# Mutating a nanobody against a PTS EIIA type-4 domain protein

The target is a PTS EIIA type-4 domain-containing protein from Lachnospiraceae: MTGIIVTGHGTFPEGILSAVSLVAGKPDNTEAVNFEMGQSSEDLKDSMAKAMESLEGDEILILADLVGGTPFNTAAALRKARTDKRIKVIAGVNMAAMVEAVFSRPMYGLDELAVALLAAGREGLRDLDALDSEEEAPEFEDGL

The starting nanobody, numbered sequentially like the target: EVQLVESGGGLVQAGGSLRLSCVASGIGSEMKLMAWYRQPPGNERDWVATIRRDGTKYADSVKGRFTVSRDNAKNTLYLQMNSLEPEDTATYYCWDVDEDIWGQGTLVTVSS

Backbone model:
């Protein structure tokens, strides 16, 4: 089963995994790696490497908050250095992508999982105005 | 507006089985992402299982004993509970995650 590392600024990784855990339970073979105020890029690299060692298997999906940020660049560097692993790095993850990853991971290898996750993430970022294309307009959206 | 109504709870002996139902009514319910939670007496609600169109996940404590299924024609979610243990005693709730609506719950009591 593909291992997952979620990384990003502040507590974004713990936060998104908290939301996933509420919706679909704590995901197996998955680690959060925060990049918080006061950490160096080397601290992050060490944390990410430790997370990688705790995961089972040789296929790893690293999900980052932003393209070009320190978590993303650190993941890219580790991918280059770790020739013993197959690693994909994807940025801009959201809840739709995370839920897709959790449900599709048992059925897919790394490459197929990445395709499914990207599609779900893109589809999951929706404008309310686009949702009412079948009606004149929604009266309201009422959530808690 | 969507409403969820759980049913099928009751008193059962340890080792027994029950099937819970959660019927969704109202306009707009698609039941895309549904969950079962349970609240043991005096405790917080615990996650039991989540079903999506293409998969289901279970809490470790119920894996292999509980099964979630769905009948889309009837807008009904089921929880089949087998090999029940006293620790399964709880009020069981269904949750429509997309609509953020909970049912009122159905009580399951498992006696020794």
């Amino acid at each position: 089963m593909t291992g997952i590392i979620v990384t990003g600024h502040g507590t974004f990784p713990e936060g998104i995994l908290s939301a996933v855990s509420l919706v679909a339970g704590k995901p197996d073979n998955t680690e959060a790696v925060n990049f918080e105020m006061g950490q160096s890029s080397e601290d992050l690299k060490d944390s990410m490497a430790k997370a990688m060692e705790s995961l089972e298997g040789d296929e790893i999906l690293i999900l980052a908050d932003l393209v070009g940020g320190t978590p993303f660049n650190t993941a890219a560097a580790l991918r280059k250095a770790r020739t013993d692993k197959r690693i994909k790095v994807i940025a801009g993850v959201n809840m739709a992508a995370m839920v897709e990853a959790v449900f599709s991971r048992p059925m897919y290898g790394l490459d197929e999982l990445a395709v499914a996750l990207l599609a779900a993430g893109r589809e999951g970022l929706r404008d309310l105005d686009a949702l009412d294309s079948e009606e004149e307009a929604p009266e309201f959206e009422d959530g808690l | 507006e969507v409403q969820l109504v759980e049913s099928g709870g009751g008193l059962v002996q340890a080792g027994g089985s029950l099937r819970l139902s959660c019927v969704a009514s109202g306009i707009g319910s698609e039941m895309k992402l549904m969950a079962w939670y349970r609240q043991p007496p005096g405790n917080e609600r615990d996650w039991v299982a989540t079903i999506r169109r293409d998969g289901t996940k279970y809490a470790d404590s119920v894996k292999g004993r509980f099964t979630v299924s769905r009948d889309n024609a009837k807008n009904t979610l089921y929880l089949q509970m087998n090999s029940l243990e006293p620790e399964d005693t709880a009020t069981y709730y269904c949750w429509d995650v997309d609509e953020d609506i909970w049912g009122q719950g159905t009580l399951v009591t498992v006696s020794s």

Every structure and outcome here reflects a prediction model's view of the interface rather than a lab measurement.

## Leu33→Phe/Gly55→Met

Predicted binding with Leu33→Phe/Gly55→Met improves greatly. In the binder's CDR1, Leu33 rests against the target's Val23 and Phe103, and the larger Phe also reaches Val99. In CDR2, Gly55 only grazes Phe103, whereas Met lies against Phe103, Pro106 and Met107. Both mutations plausibly bury more hydrophobic surface, though their shares can't be separated. This candidate becomes the parent.

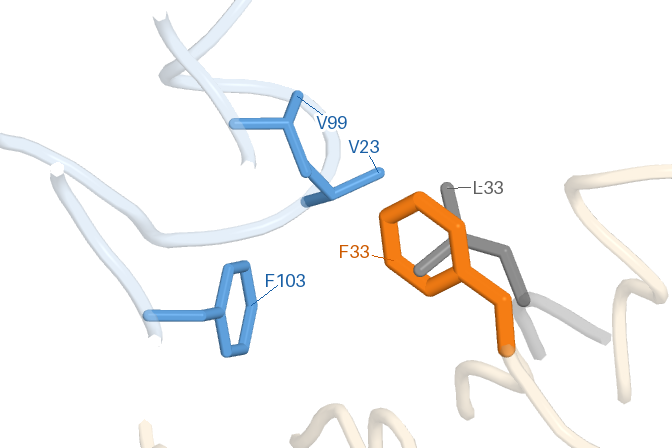
Leu33→Phe beside Val23, Val99 and Phe103, with the old side chain gray, the new one orange and target residues blue. Throughout, dashed lines are the polar contacts of just the one model drawn; only those that persist from model to model count as bonds in the text.

## Phe33→Leu/Arg53→Tyr

If the binder undergoes Phe33→Leu/Arg53→Tyr, the complex is predicted to form less readily. Leu33 gives up the target's Val99. In CDR2, Arg53 forms a salt bridge with the target's Glu100, while the uncharged Tyr finds no lasting contact. Either loss could matter, and the parent stays.

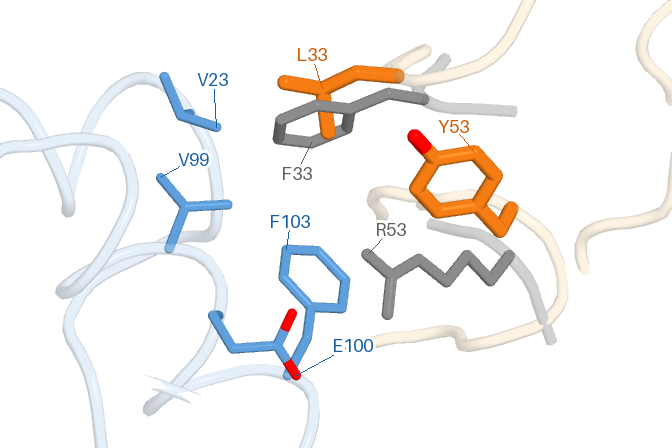
Phe33→Leu/Arg53→Tyr with target residues Val23, Val99, Glu100 and Phe103.

## Thr50→Ser/Val97→Ile

Thr50→Ser/Val97→Ile versus the parent: the predicted advantage goes to the candidate. Ser50 in CDR2 keeps Thr's hydrogen bond to the target's Val23 backbone and its contact with Phe103. Ile97 in CDR3 meets Val23, as Val did. A slimmer hydroxyl residue and a longer hydrophobe may fit more snugly, but the contacts show no clear cause. Both mutations carry forward.

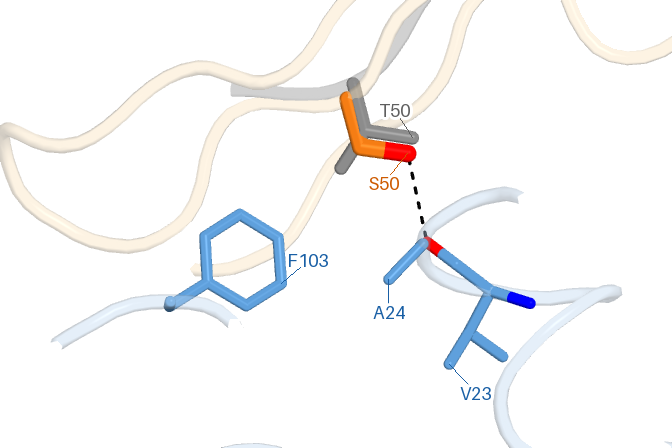
Thr50→Ser near the target's Val23, Ala24 and Phe103.

## Arg53→Asn/Trp95→Ile

After Arg53→Asn/Trp95→Ile, the predicted affinity is much lower. Asn53 loses the salt bridge to Glu100. In CDR3, Trp95 covers the target's Leu22 and Val23, but Ile makes no stable contact, probably because it lacks the ring's reach. Neither mutation is kept.

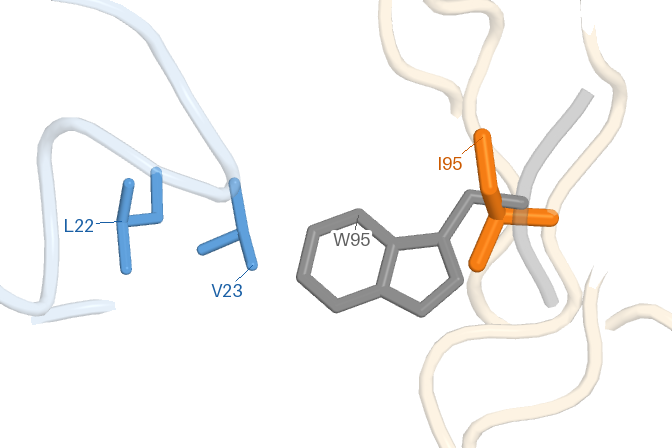
Trp95→Ile beside the target's Leu22 and Val23.

## Phe33→Leu/Ile97→Ser

Modelled binding with Phe33→Leu/Ile97→Ser worsens sharply. The parent's Phe33 and Ile97 both press against the target's Val23, and shrinking one while making the other polar likely strips that hydrophobic cover. The candidate has no reliable placement on the target, so its contacts are unknown.

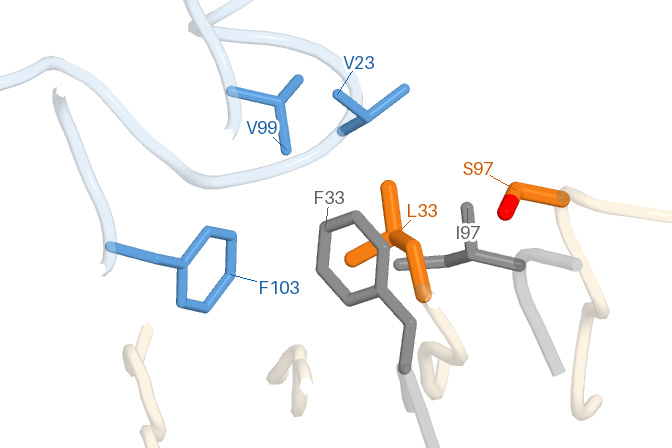
Phe33→Leu/Ile97→Ser with target residues Val23, Val99 and Phe103.

## Phe33→Met/Lys57→Glu

With Phe33→Met/Lys57→Glu, the complex is expected to form far less readily. Met33 loses Val23 and merely brushes Val99 and Phe103, suggesting that a flexible chain fills this space less well than a ring. In CDR2, Lys57 touches the target's Ala24 and Phe103, while Glu reverses the charge and retains only Phe103.

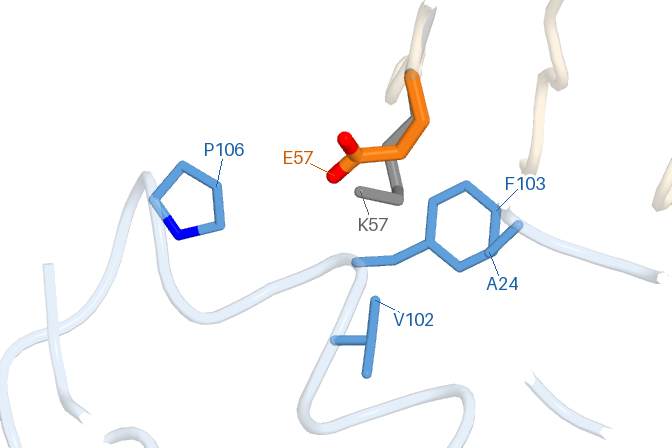
Lys57→Glu near the target's Ala24, Val102, Phe103 and Pro106.

## Phe33→Val/Lys57→Val

Between Phe33→Val/Lys57→Val and the parent, the prediction strongly favors the parent. No dependable bound arrangement emerges. Short, branched Val may be unable to span the target's Val23, Val99 and Phe103 as Phe33 does, or to reach Ala24 and Phe103 as Lys57 does.

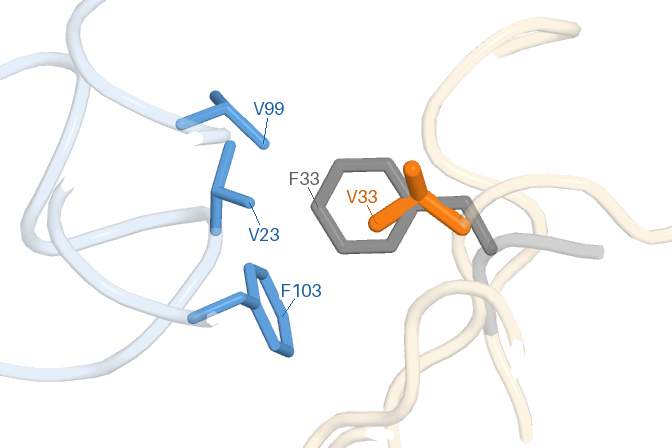
Phe33→Val beside the target's Val23, Val99 and Phe103.

## Lys57→Phe/Ile97→Tyr

After Lys57→Phe/Ile97→Tyr, the computed affinity is far lower. Rigid rings replace the binder's side chains facing Ala24 and Phe103 (position 57) and Val23 (position 97). Crowding or the lost positive charge could be responsible, but the complex is too uncertain to tell.

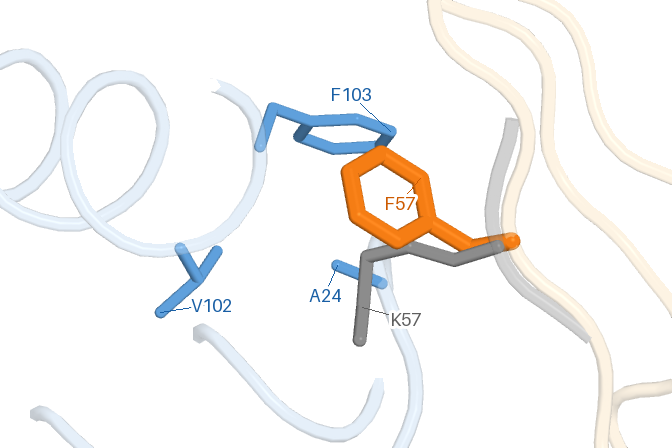
Lys57→Phe near the target's Ala24, Val102 and Phe103, with the candidate laid onto the parent's pose.

## Arg52→Leu/Lys57→Arg

Predicted binding with Arg52→Leu/Lys57→Arg improves. In CDR2, Leu52 keeps Arg's contact with the target's Phe103 but gives up Val99 and a salt bridge to Glu100, which still pairs with the binder's Arg53.

Where Lys57 simply leaned on Ala24 and Phe103, Arg hydrogen-bonds to the target's backbone at Ala24, Gly25 and Lys26 and lies against Val102 and Phe103. Its guanidinium group is well suited to backbone carbonyls, which may outweigh the like charge of the target's nearby Arg105. Neither mutation is tested alone, and the pair becomes the new parent.

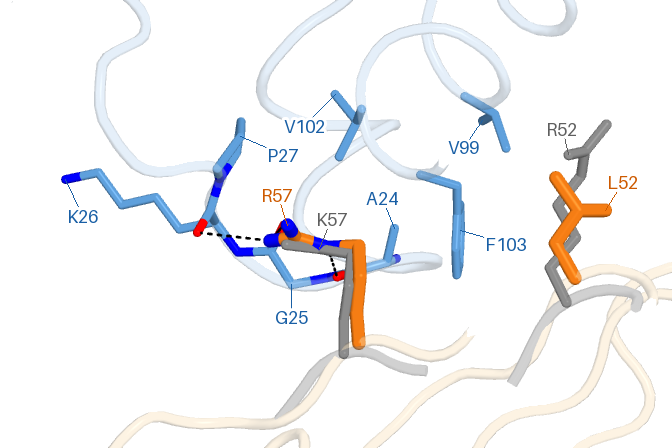
Arg52→Leu/Lys57→Arg with target residues including Ala24, Gly25, Lys26, Val102 and Phe103.

## Ser50→Thr/Met55→Ile

If the binder undergoes Ser50→Thr/Met55→Ile, the modelled complex forms much less readily. Thr50 keeps the backbone hydrogen bond and adds packing against the target's Val23 and Ala24. Ile55 retains Phe103 and Met107 but loses Met's contact with Ser104, and the binder's Phe33 slips off Phe103. The branched side chains may disturb the fit around that ring, so extra contact at one position is no guarantee of a gain.

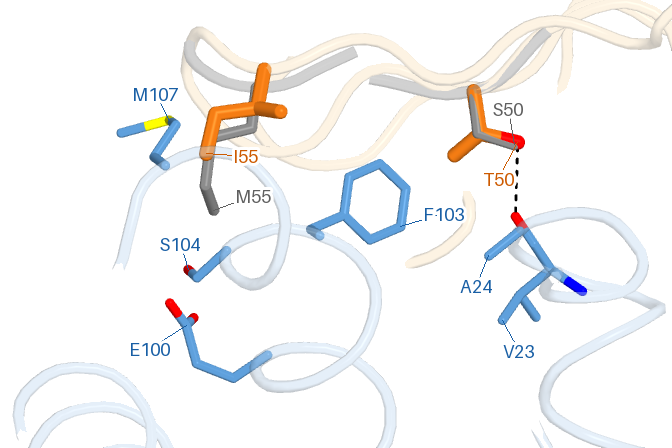
Ser50→Thr/Met55→Ile with target residues including Val23, Ala24, Phe103, Ser104 and Met107.

## Phe33→Pro/Arg57→Asp

Phe33→Pro/Arg57→Asp versus the parent: a large predicted advantage to the parent. The model cannot settle on a binding position. Pro removes the ring that meets Val23, Val99 and Phe103, and the short, negative Asp is ill equipped to replace Arg57's hydrogen bonds to the target's backbone.

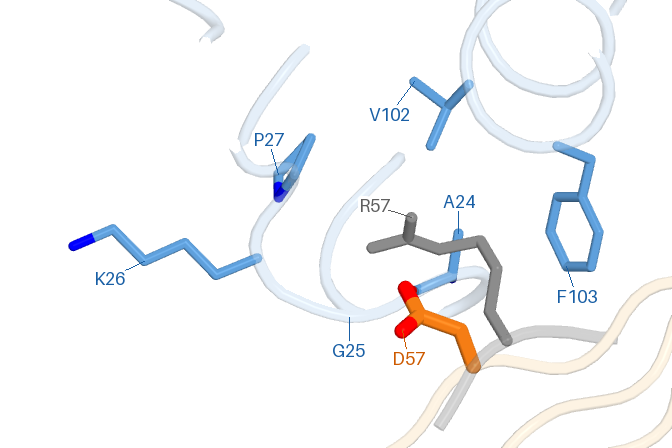
Arg57→Asp near the target's Ala24, Gly25, Lys26, Val102 and Phe103.

## Ile51→Phe/Thr56→Val

After Ile51→Phe/Thr56→Val, the expected affinity is much lower. Both original CDR2 residues only skim the target's Phe103, so lost contacts hardly explain the result, and the candidate docks unreliably. These positions may instead support the shape of the loop.

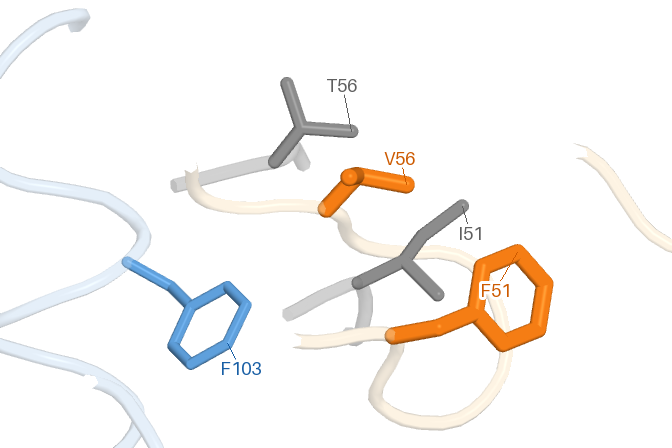
Ile51→Phe/Thr56→Val near the target's Phe103.

## Met55→Pro/Arg57→Asn

Computed binding with Met55→Pro/Arg57→Asn worsens greatly, leaving the placement uncertain. Pro constrains the loop and removes the long side chain lying along the target's Phe103, Ser104 and Met107. Asn can donate hydrogen bonds, but is probably too short to reach the backbone that Arg57 holds.

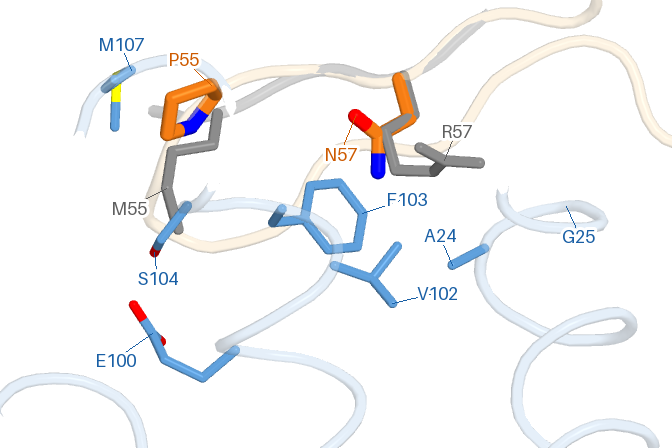
Met55→Pro/Arg57→Asn near the target's Ala24, Gly25, Phe103, Ser104 and Met107, with the candidate laid onto the parent's pose.

## Met55→Val/Ile97→Met

With Met55→Val/Ile97→Met, the complex is predicted to form far less readily. Both positions stay hydrophobic, yet no trustworthy arrangement appears. Shape seems to matter: Val may fall short of the target's Ser104 and Met107, and flexible Met may sit less neatly against Val23 than Ile does.

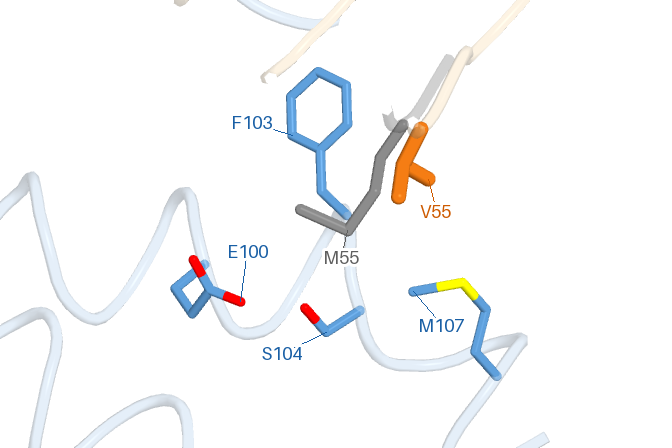
Met55→Val beside the target's Glu100, Phe103, Ser104 and Met107.

## Leu52→Ser/Ile97→Val

Set against the parent, Leu52→Ser/Ile97→Val is at a large predicted disadvantage. Ser52 still touches the target's Phe103 and Val97 still touches Val23, so the contact partners don't account for the drop. The smaller side chains may simply bury less of the same surface.

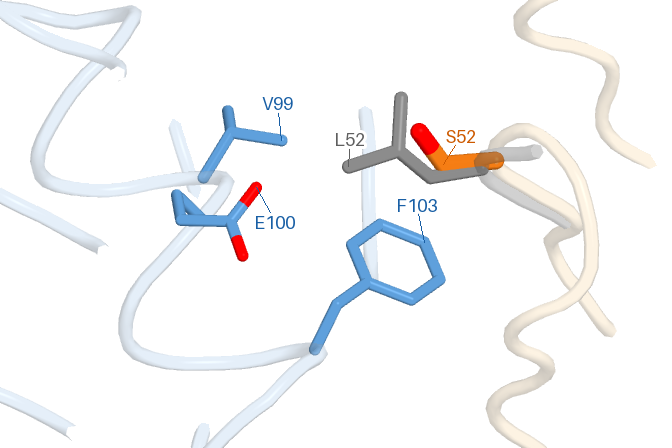
Leu52→Ser near the target's Val99, Glu100 and Phe103.

## Ile51→Trp/Arg53→Lys

After Ile51→Trp/Arg53→Lys, the modelled affinity is far lower, and the binding position is unclear. Lys keeps the charge that pairs Arg53 with the target's Glu100, though with different geometry. Trp adds considerable bulk where Ile51 hardly meets the target, and could distort CDR2. Either change might be the cause.

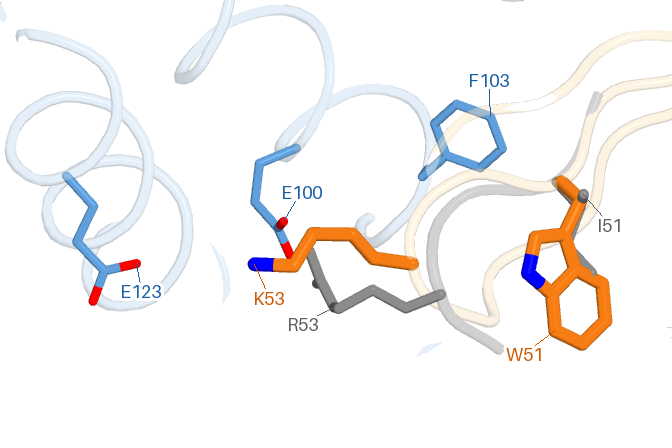
Ile51→Trp/Arg53→Lys with the target's Glu100, Phe103 and Glu123, with the candidate laid onto the parent's pose.

## Ile51→Met/Arg53→Leu

Predicted binding with Ile51→Met/Arg53→Leu worsens sharply, with no well-defined complex. Leu cannot form Arg53's salt bridge to the target's Glu100, and Met may support the loop differently from the branched Ile51. The parent stays.

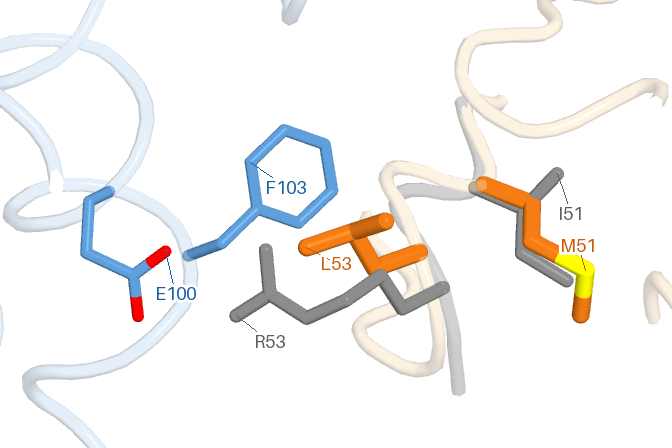
Ile51→Met/Arg53→Leu near the target's Glu100 and Phe103, with the candidate laid onto the parent's pose.

## What this target wants from a binder

The best design carries Leu33→Phe/Thr50→Ser/Arg52→Leu/Gly55→Met/Lys57→Arg/Val97→Ile. Its interface is modelled with confidence, and it is predicted to bind far better than the starting nanobody.

Its sequence: EVQLVESGGGLVQAGGSLRLSCVASGIGSEMKFMAWYRQPPGNERDWVASILRDMTRYADSVKGRFTVSRDNAKNTLYLQMNSLEPEDTATYYCWDIDEDIWGQGTLVTVSS

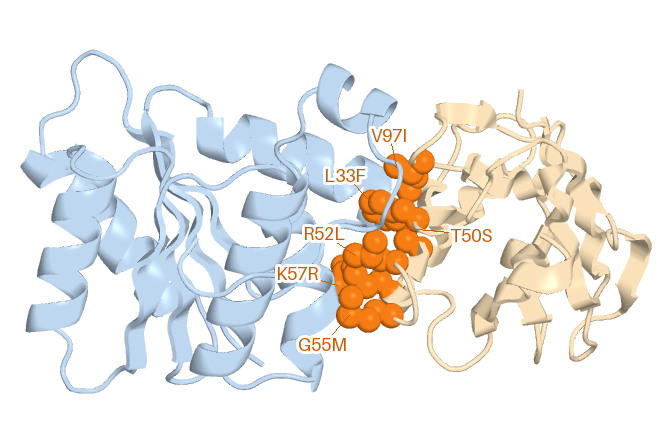
The final complex, with the target pale blue, the binder pale orange and side chains that differ from the start as orange spheres.

The predictions favor close hydrophobic cover of the target's helical surface around Val23 and Phe103. On the binder, that means aromatic Phe33 spanning both, Trp95 and Ile97 against Val23, Leu52 against Phe103, and a long, unbranched Met55 extending to Met107. The framework's Trp47 adds contact with the target's Ala24 and Gly25.

They also favor well-placed polar groups. The binder's Tyr37 and small Ser50 hydrogen-bond to the target's backbone at Leu22 and Val23, respectively. Arg57 reaches the backbone from Ala24 to Lys26, and Arg53 pairs with Glu100.

Because the mutations come in pairs, these preferences are inferences. The predictions argue against shrinking the hydrophobic residues at 33, 52, 55, 95 or 97, putting a ring at 97, and placing short, acidic or aromatic residues at 57. They also favor leaving Arg53 and Ile51 alone, even though Ile51 scarcely touches the target.